Designing an antibody against a Roseivirga Rieske protein

A valine sits in a short loop between a helix and a strand of the Rieske domain-containing protein from Roseivirga, its small greasy side chain next door to a glutamate and a lysine. This protein was the target for a ranked series of antibody Fv variants. The binding effects described here, like the structures behind them, were computed rather than measured.

Target sequence: MGSAYRRVKIFNSQSAMEQVFVEKAIRVLRVGEQKVCLAKTKGEFFAFEALCPHQKQPLSEGSLNAFEEIICPLHFYRFNLKTGQEANRLCQDLKTFPLEIEADGVYVRVY

Starting antibody: VH: QVQLVQSGAEVKKPGSSVKVSCKASGGTFDDVLFSWVRQAPGQGLEYLGYILPEDGATRYNQKFKGRVTITADKSTSTAYMELSSLRSEDTAVYYCARGLGYLYYFDNKSYWGQGTMVTVSS VL: DVVMTQSPLSLPVTLGQPASISCRSSQSPEVPYIVPYVYWFQQRPGQSPRRLIYKNYKRDSGVPDRFSGSGSGTDFTLKISRVEAEDVGVYYCMQDLQPPYTFGQGTKLEIK

Backbone model:
């Protein structure tokens, strides 16, 4: 329901995306003035906002666990990569961004 | 305190294989990446690949074209690197490492084994 | 593979003076939006390497604050504000622009 979103092509193909990620990698993309994290875990890709909702710690400095969660390195908040939900509900949800794999490339929808 | 202890030096003939072990202690084993890096005498560092012991996922430097196999044994907290079809150019010190280019929220350090000298003489 | 070219390859430095090591990647990320990351390692004589800097500028635990990293795009720099005798060794950059990881050829730092 984000009526104001941008759809940005970030790779020319799924194969191009696969080539630049090792398992458990977290990369930052600059989309205009917005930063987006893209992470690979268990062979799947997830896009989310780059700053932890609690105190804006860069999540690119965090880590991924076996439960598909991004862990903020400052206070160890855990955010589910599929839903954005924080495990203990101690702060607002992490914004996640849909990835759309199409014949002509991989897109992220940012809002 | 994380410690990585590798198997001892080996002398090998061309065409044979070598398997180097890397035993980890003092930290988690399953949910961290273990990488292998080599260094030929007087040369720089060369990346070989990694394993994630939790699910056995591996990725190799394509330069080695399937000559390298990386495995892990969770019950002994030990990673292994096997290099086959050895040539004199494979003479090097082989290192295992944790935290090479990856971050772990519980630790902002890299850990390296002491290195294993593999000499391939014709 | 991405080639990382270090400069200089040999760096004699007077004790207490600054040192600067540059590292250049052979290509930009294929995706123009990706933030490139470089890591810096130190290998003292007779020892295993250790990481000094991760993700361009962050120091590992226990690394003195005289070490700093910077750079973006294809150009990255490691600086030592005041070289000490213990800093003797070889310094390597490593790229995380795309797999596989590749290292620069190394910069040997010596006290002259």
């Amino acid at each position: 329901m984000g009526s104001a979103y941008r759809r940005v092509k970030i790779f020319n193909s799924q194969s191009a995306m696969e080539q630049v990620f090792v398992e458990k990698a977290i990369r930052v993309l600059r989309v205009g003035e917005q930063k987006v994290c893209l992470a690979k875990t268990k062979g799947e890709f997830f896009a989310f906002e780059a700053l932890c909702p609690h105190q804006k710690q860069p999540l690119s400095e965090g880590s991924l666990n076996a439960f598909e969660e991004i862990i903020c390195p400052l206070h160890f908040y855990r955010f589910n990569l599929k839903t954005g939900q924080e495990a203990n509900r101690l702060c607002q949800d992490l914004k996640t961004f849909p990835l759309e794999i199409e014949a002509d490339g991989v897109y992220v929808r940012v809002y | 305190q994380v410690q990585l202890v590798q198997s001892g030096a080996e002398v090998k003939k061309p065409g044979s294989s070598v398997k180097v072990s890397c035993k980890a202690s003092g930290g988690t084993f399953d949910d961290v990446l273990f990488s292998w890096v080599r260094q030929a005498p007087g040369q720089g560092l060369e990346y070989l690949g990694y394993i994630l012991p939790e699910d056995g996922a591996t990725r190799y430097n394509q330069k080695f074209k399937g000559r390298v196999t990386i495995t892990a044994d969770k019950s002994t907290s030990t990673a292994y690197m096997e290099l086959s079809s050895l040539r004199s150019e494979d003479t090097a010190v082989y290192y295992c490492a944790r935290g090479l280019g990856y971050l772990y929220y519980f630790d902002n350090k890299s850990y390296w084994g002491q290195g294993t000298m593999v000499t391939v003489s014709s | 593979d991405v080639v990382m070219t270090q400069s200089p390859l040999s760096l004699p430095v007077t004790l207490g003076q600054p040192a600067s090591i540059s590292c250049r990647s052979s290509q930009s990320p294929e995706v123009p939006y990706i933030v490139p990351y470089v890591y810096w390692f130190q290998q003292r004589p007779g020892q295993s390497p250790r990481r000094l800097i991760y993700k361009n500028y962050k120091r590992d635990s226990g690394v003195p604050d005289r070490f700093s990293g910077s750079g973006s795009g294809t150009d990255f720099t490691l600086k030592i504000s005041r070289v000490e005798a213990e800093d003797v060794g070889v310094y390597y950059c490593m790229q995380d622009l795309q797999p596989p990881y590749t290292f620069g050829q190394g910069t040997k730092l010596e006290i002259k």

The prefixes H: and L: mark the antibody's heavy and light chains, and residues without a prefix belong to the target. Numbering runs sequentially along each chain, not by an antibody scheme. Each mutant was made from, and compared with, the best design so far, called the template.

The first change was L:Tyr33→His in CDR-L1. The starting antibody could not be placed reliably on the target, so the tyrosine had no contacts to assign. The mutant ranked higher and became the template. The histidine lay against Ile10 and Leu29 and hydrogen-bonded to the backbone of Lys9 and Arg30, while its own backbone also paired with that of Arg30. A compact ring with hydrogen-bonding nitrogens probably suited these strands better than tyrosine did.

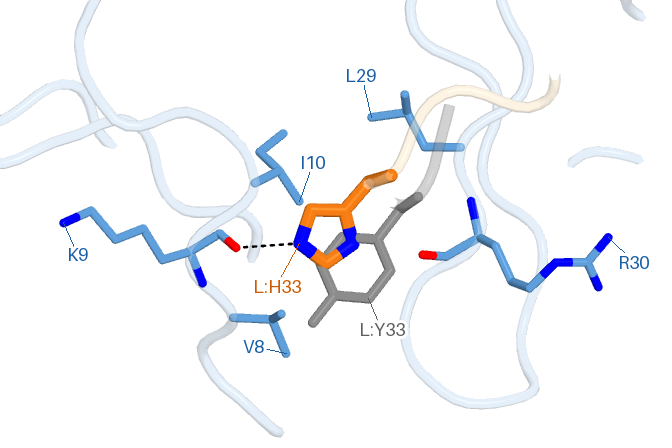
L:Tyr33→His beside Lys9, Ile10, Leu29 and Arg30, with the old side chain gray, the new one orange and target residues blue. Here and below, any dashes link polar atoms that lie close in one sampled model; only those that persist from model to model count as bonds in the text.

L:Pro29→Arg, in the same loop, replaced a proline that made no consistent contact with the target. Predicted binding was greatly improved, and the change was kept. The arginine found no regular partner either. Elsewhere, L:Lys55 gained a hydrogen bond to Ser60, while the L:Asp96 salt bridge to Arg27 disappeared, as did the contacts of L:Ile34 with Leu29 and L:Pro99 with Gln19. These shifts do not explain the gain, though removing proline may have let the loop settle differently.

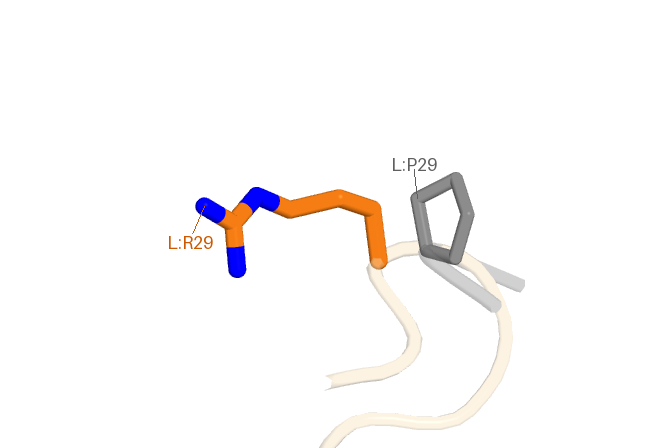
L:Pro29→Arg, with no target residue near enough to be drawn.

In CDR-H3, H:Leu103→Trp altered a residue that rested on Arg27 and paired backbone to backbone with Ile26. The predicted effect was negative. Tryptophan touched Val22 instead, and the L:Lys55 bond to Ser60 was lost. The large ring probably could not fit where leucine had lain along the strand.

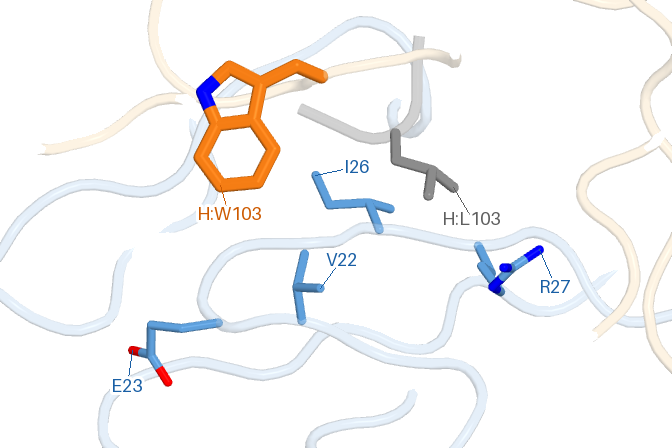
H:Leu103→Trp with Val22, Glu23, Ile26 and Arg27.

Next door, H:Tyr104→Lys replaced a ring that leaned on Lys24. This mutant ranked far higher and became the template. The lysine packed against Val22 and Ala25 and hydrogen-bonded to the Glu23 backbone. L:Ile34 regained Leu29, although H:Glu54 lost a salt bridge to Lys24 and H:Arg59 stopped packing against Gln19. Lysine seems to have matched this mixed surface, offering a flexible hydrocarbon stem to the small nonpolar residues and a donor to the backbone.

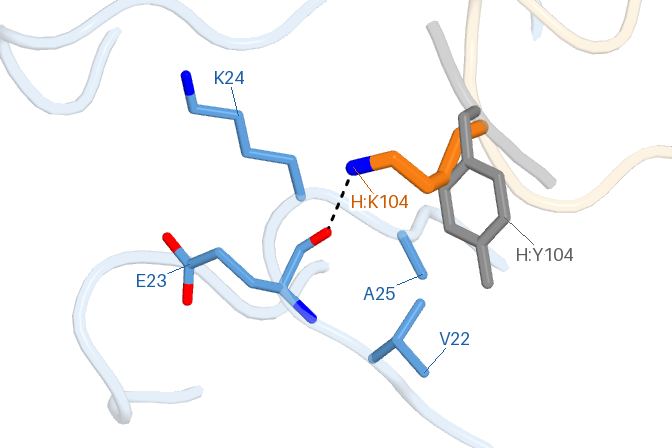
H:Tyr104→Lys beside Val22, Glu23, Lys24 and Ala25.

L:Pro99→Gln changed a CDR-L3 proline that only grazed Gln19 and Val20. It was predicted to be very damaging. The glutamine paired with the Gln19 backbone and reached Val22, but the heavy-chain contacts were rearranged: H:Leu52 moved from Val22 to Lys24, H:Arg59 lost its bond to Gln19, and H:Tyr102 left Glu61. The proline may have mattered more for loop shape than for direct contact.

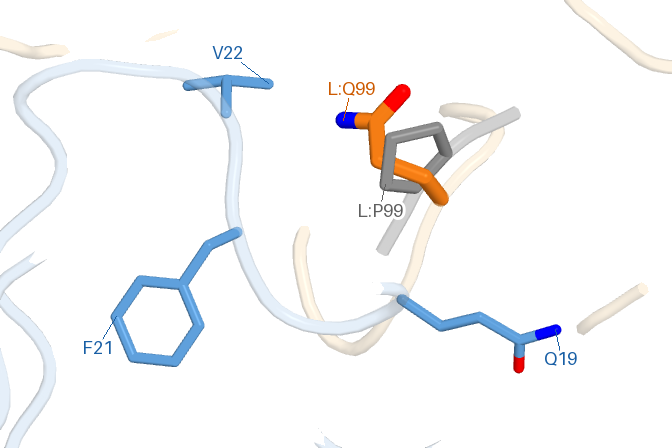
L:Pro99→Gln near Gln19, Phe21 and Val22, with the template laid onto the mutant's pose.

Back in CDR-L1, L:Val31→Tyr enlarged a side chain that sat against Phe11 and Val20. Predicted binding was essentially unchanged, and the template kept valine. Tyrosine held both contacts and added packing and a hydrogen bond at Ala16, while the L:Leu97 backbone lost its bond to Arg27. There was apparently room for a ring here, with gains and losses perhaps cancelling.

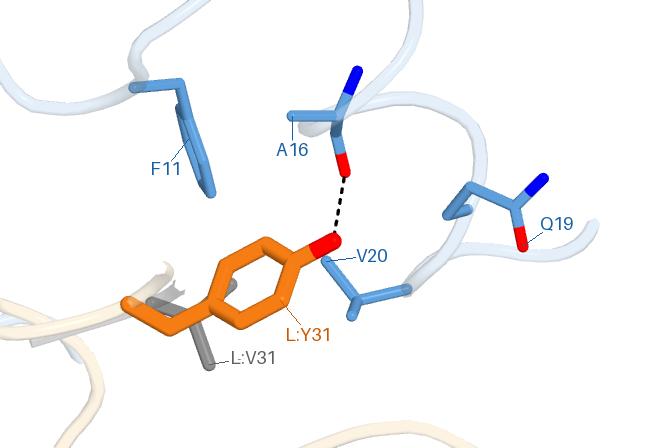
L:Val31→Tyr among Phe11, Ala16, Gln19 and Val20.

H:Tyr102→Lys put a positive charge in place of a CDR-H3 ring that lay against Glu61. The mutant ranked far lower. Lysine formed no salt bridge with the glutamate, nor any other lasting contact. H:Leu103 came away from Ile26 and Arg27, and H:Leu52 from Val22. The ring may have helped position the whole loop, a job that a complementary charge could not take over.

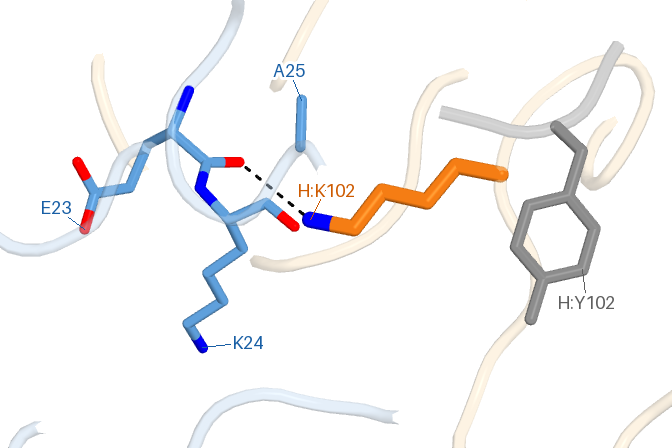
H:Tyr102→Lys near Glu23, Lys24 and Ala25, with the template laid onto the mutant's pose.

In CDR-H2, H:Tyr50→Glu exchanged a ring in contact with Val22 for an acid. Predicted binding was sharply reduced. The antibody adopted a different pose, with the glutamate against Phe67. A carboxylate was probably a poor substitute for an aromatic surface beside the nonpolar valine.

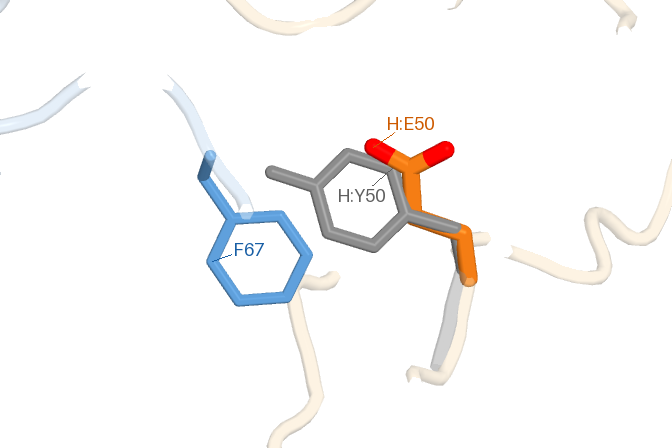
H:Tyr50→Glu and Phe67, with the template laid onto the mutant's pose.

H:Leu33→Trp changed another neighbour of Val22, this time in CDR-H1. The predicted effect was strongly negative. Tryptophan still touched the valine, but H:Leu52 no longer did, H:Leu103 lost Ile26 and Arg27, and H:Arg59 came close to the similarly charged Lys40. The extra bulk likely pushed the surrounding loops out of place.

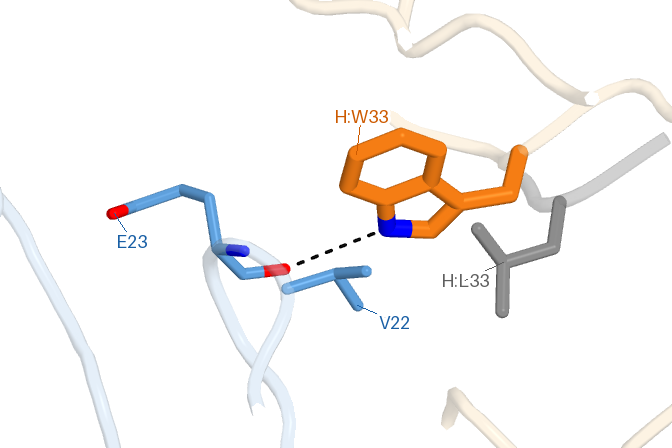
H:Leu33→Trp beside Val22 and Glu23.

H:Tyr50→Leu swapped the ring on Val22 for a smaller hydrophobic side chain. This ranked much lower than the template. Leucine made no stable contact, H:Leu52 slipped off Val22, and H:Tyr102 lost Glu61. Together with the glutamate result, this suggested that the position needed tyrosine's reach or flat shape, and that being nonpolar was not enough.

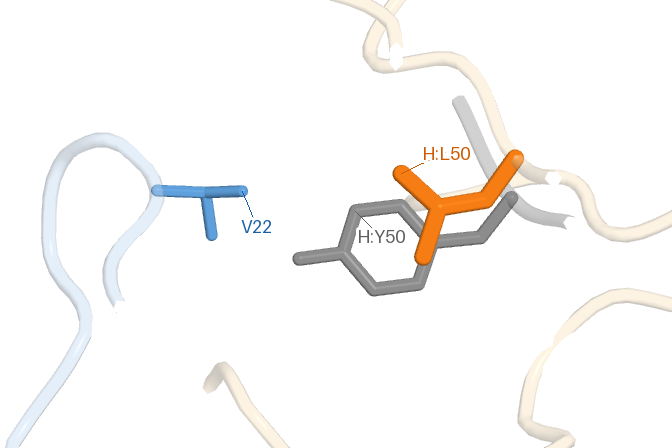
H:Tyr50→Leu and Val22.

H:Arg59→Ser shortened a CDR-H2 side chain that hydrogen-bonded to the backbone of Glu18, Gln19 and Phe21. The change was predicted to be tolerated, with no clear gain, so arginine stayed. Serine did not engage the target, and the H:Tyr102 contact with Glu61 also went. The contacts do not account for so little effect, although the arginine's bonds may have been worth little more than bonds to water.

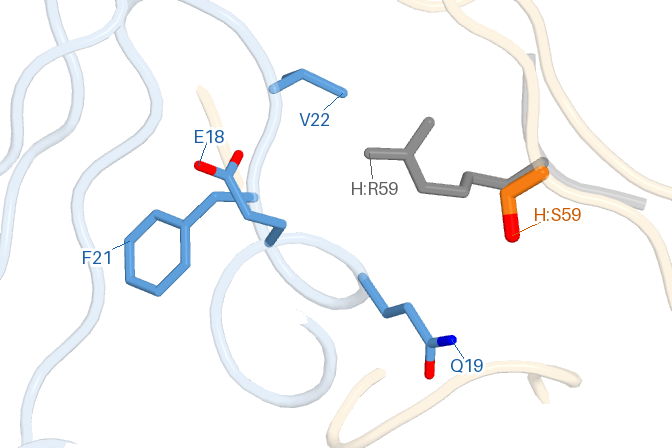
H:Arg59→Ser with Glu18, Gln19, Phe21 and Val22.

In the same loop, H:Glu54→Leu removed a charge that merely brushed Glu23. The mutant ranked about level with the template and was not carried forward. Leucine's contact with Glu23 was just as faint, suggesting a rim position where either chemistry would do.

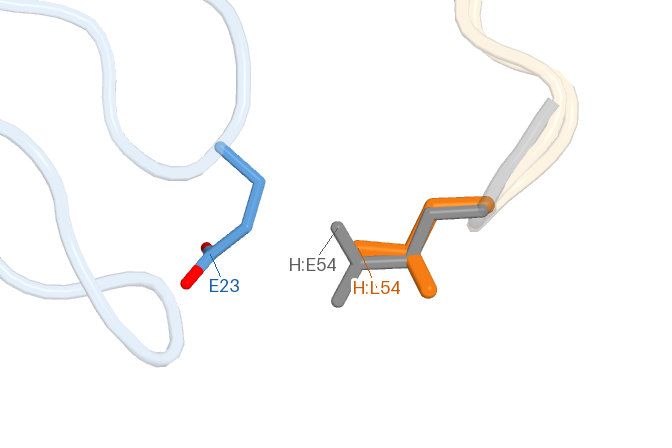
H:Glu54→Leu near Glu23.

L:Ile34→Leu moved a branch in a CDR-L1 side chain nestled among Phe11, Val20, Arg27 and Leu29. Predicted binding was greatly reduced. Leucine kept the other partners but lost Phe11, while H:Leu52 left Val22 and Glu23 and H:Tyr102 left Glu61. This largely hydrophobic patch appeared sensitive to shape, favoring isoleucine's branch close to the backbone.

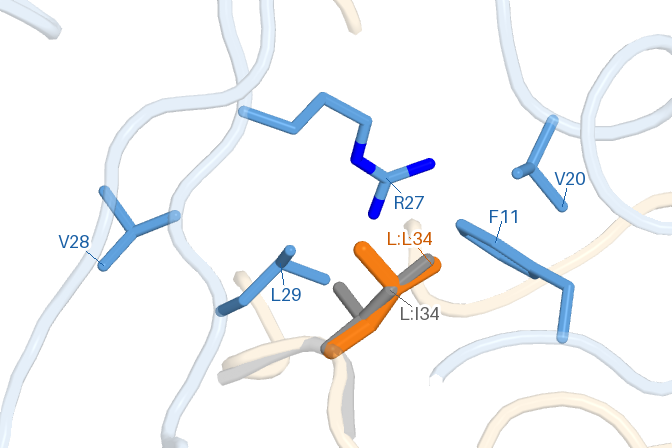
L:Ile34→Leu among Phe11, Val20, Arg27 and Leu29.

H:Leu103→Asn placed a polar side chain of similar size where leucine now touched Ala25 and Arg27 and paired with the Ile26 backbone. The change was predicted to be severely damaging. Asparagine gave up all of these and only skimmed Val22, and the contacts of neighbouring CDR-H3 residues shifted. Leucine's nonpolar packing had probably held its backbone against the strand.

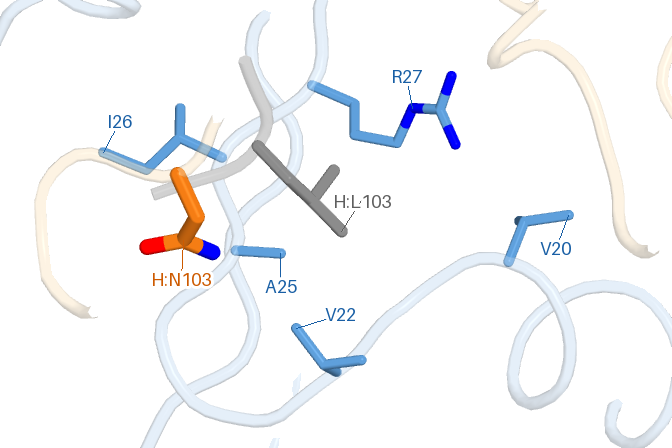
H:Leu103→Asn with Val22, Ala25, Ile26 and Arg27.

H:Leu103→Tyr put an aromatic ring at that same position along Ala25, Ile26 and Arg27. It ranked far lower. Tyrosine lay against Val22 and Lys24 and bonded to the Glu23 backbone, but the Ile26 pairing was gone, and both H:Leu52 and H:Lys104 lost Val22. Like tryptophan and asparagine, it seemed to lack the mix of modest size and nonpolar character needed to sit along the strand.

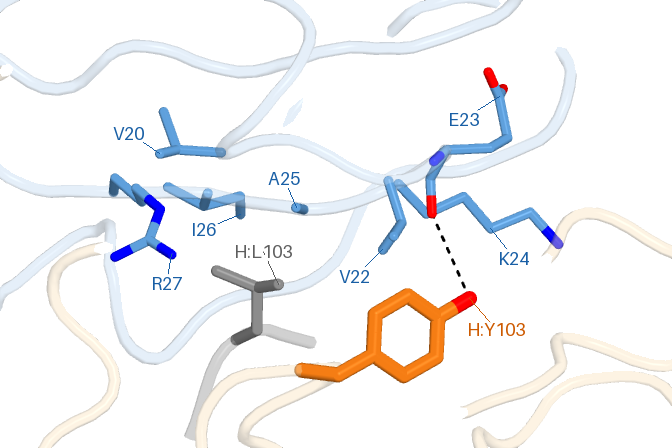
H:Leu103→Tyr with Val22, Glu23, Lys24, Ile26 and Arg27.

The best design overall carried L:Tyr33→His + L:Pro29→Arg + H:Tyr104→Lys. It ranked far higher than the starting antibody, and its interface was predicted with confidence.

Final antibody: VH: QVQLVQSGAEVKKPGSSVKVSCKASGGTFDDVLFSWVRQAPGQGLEYLGYILPEDGATRYNQKFKGRVTITADKSTSTAYMELSSLRSEDTAVYYCARGLGYLKYFDNKSYWGQGTMVTVSS VL: DVVMTQSPLSLPVTLGQPASISCRSSQSREVPHIVPYVYWFQQRPGQSPRRLIYKNYKRDSGVPDRFSGSGSGTDFTLKISRVEAEDVGVYYCMQDLQPPYTFGQGTKLEIK

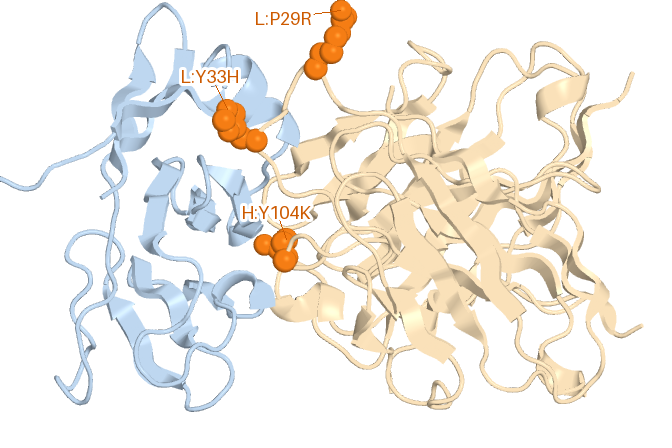
The whole final complex, with the target pale blue, the antibody pale orange and the side chains that differ from the start as orange spheres.

The predictions favored a binder that combined backbone hydrogen bonds along the target's strands with closely fitted packing. That meant histidine at L:33 by Lys9 and Arg30, isoleucine at L:34 on the Phe11 patch, and leucine at H:103 along Ile26. Around Val22 they favored tyrosine at H:50, the modest bulk of leucine at H:33 and a slender lysine at H:104, while by Glu61 they preferred tyrosine to lysine at H:102. L:Val35 paired with the Val28 backbone and L:Lys58 formed a salt bridge with Glu61, though neither was varied.

Residues with little direct contact also counted, with arginine preferred over proline at L:29 and proline over glutamine at L:99. By contrast, L:31, H:54 and H:59 each accepted the one alternative tried. The changes to avoid, by these predictions, were crowding Val22 with added rings, removing the tyrosines at H:50 and H:102, and reshaping H:Leu103 or L:Ile34, even by a swap as mild as isoleucine to leucine.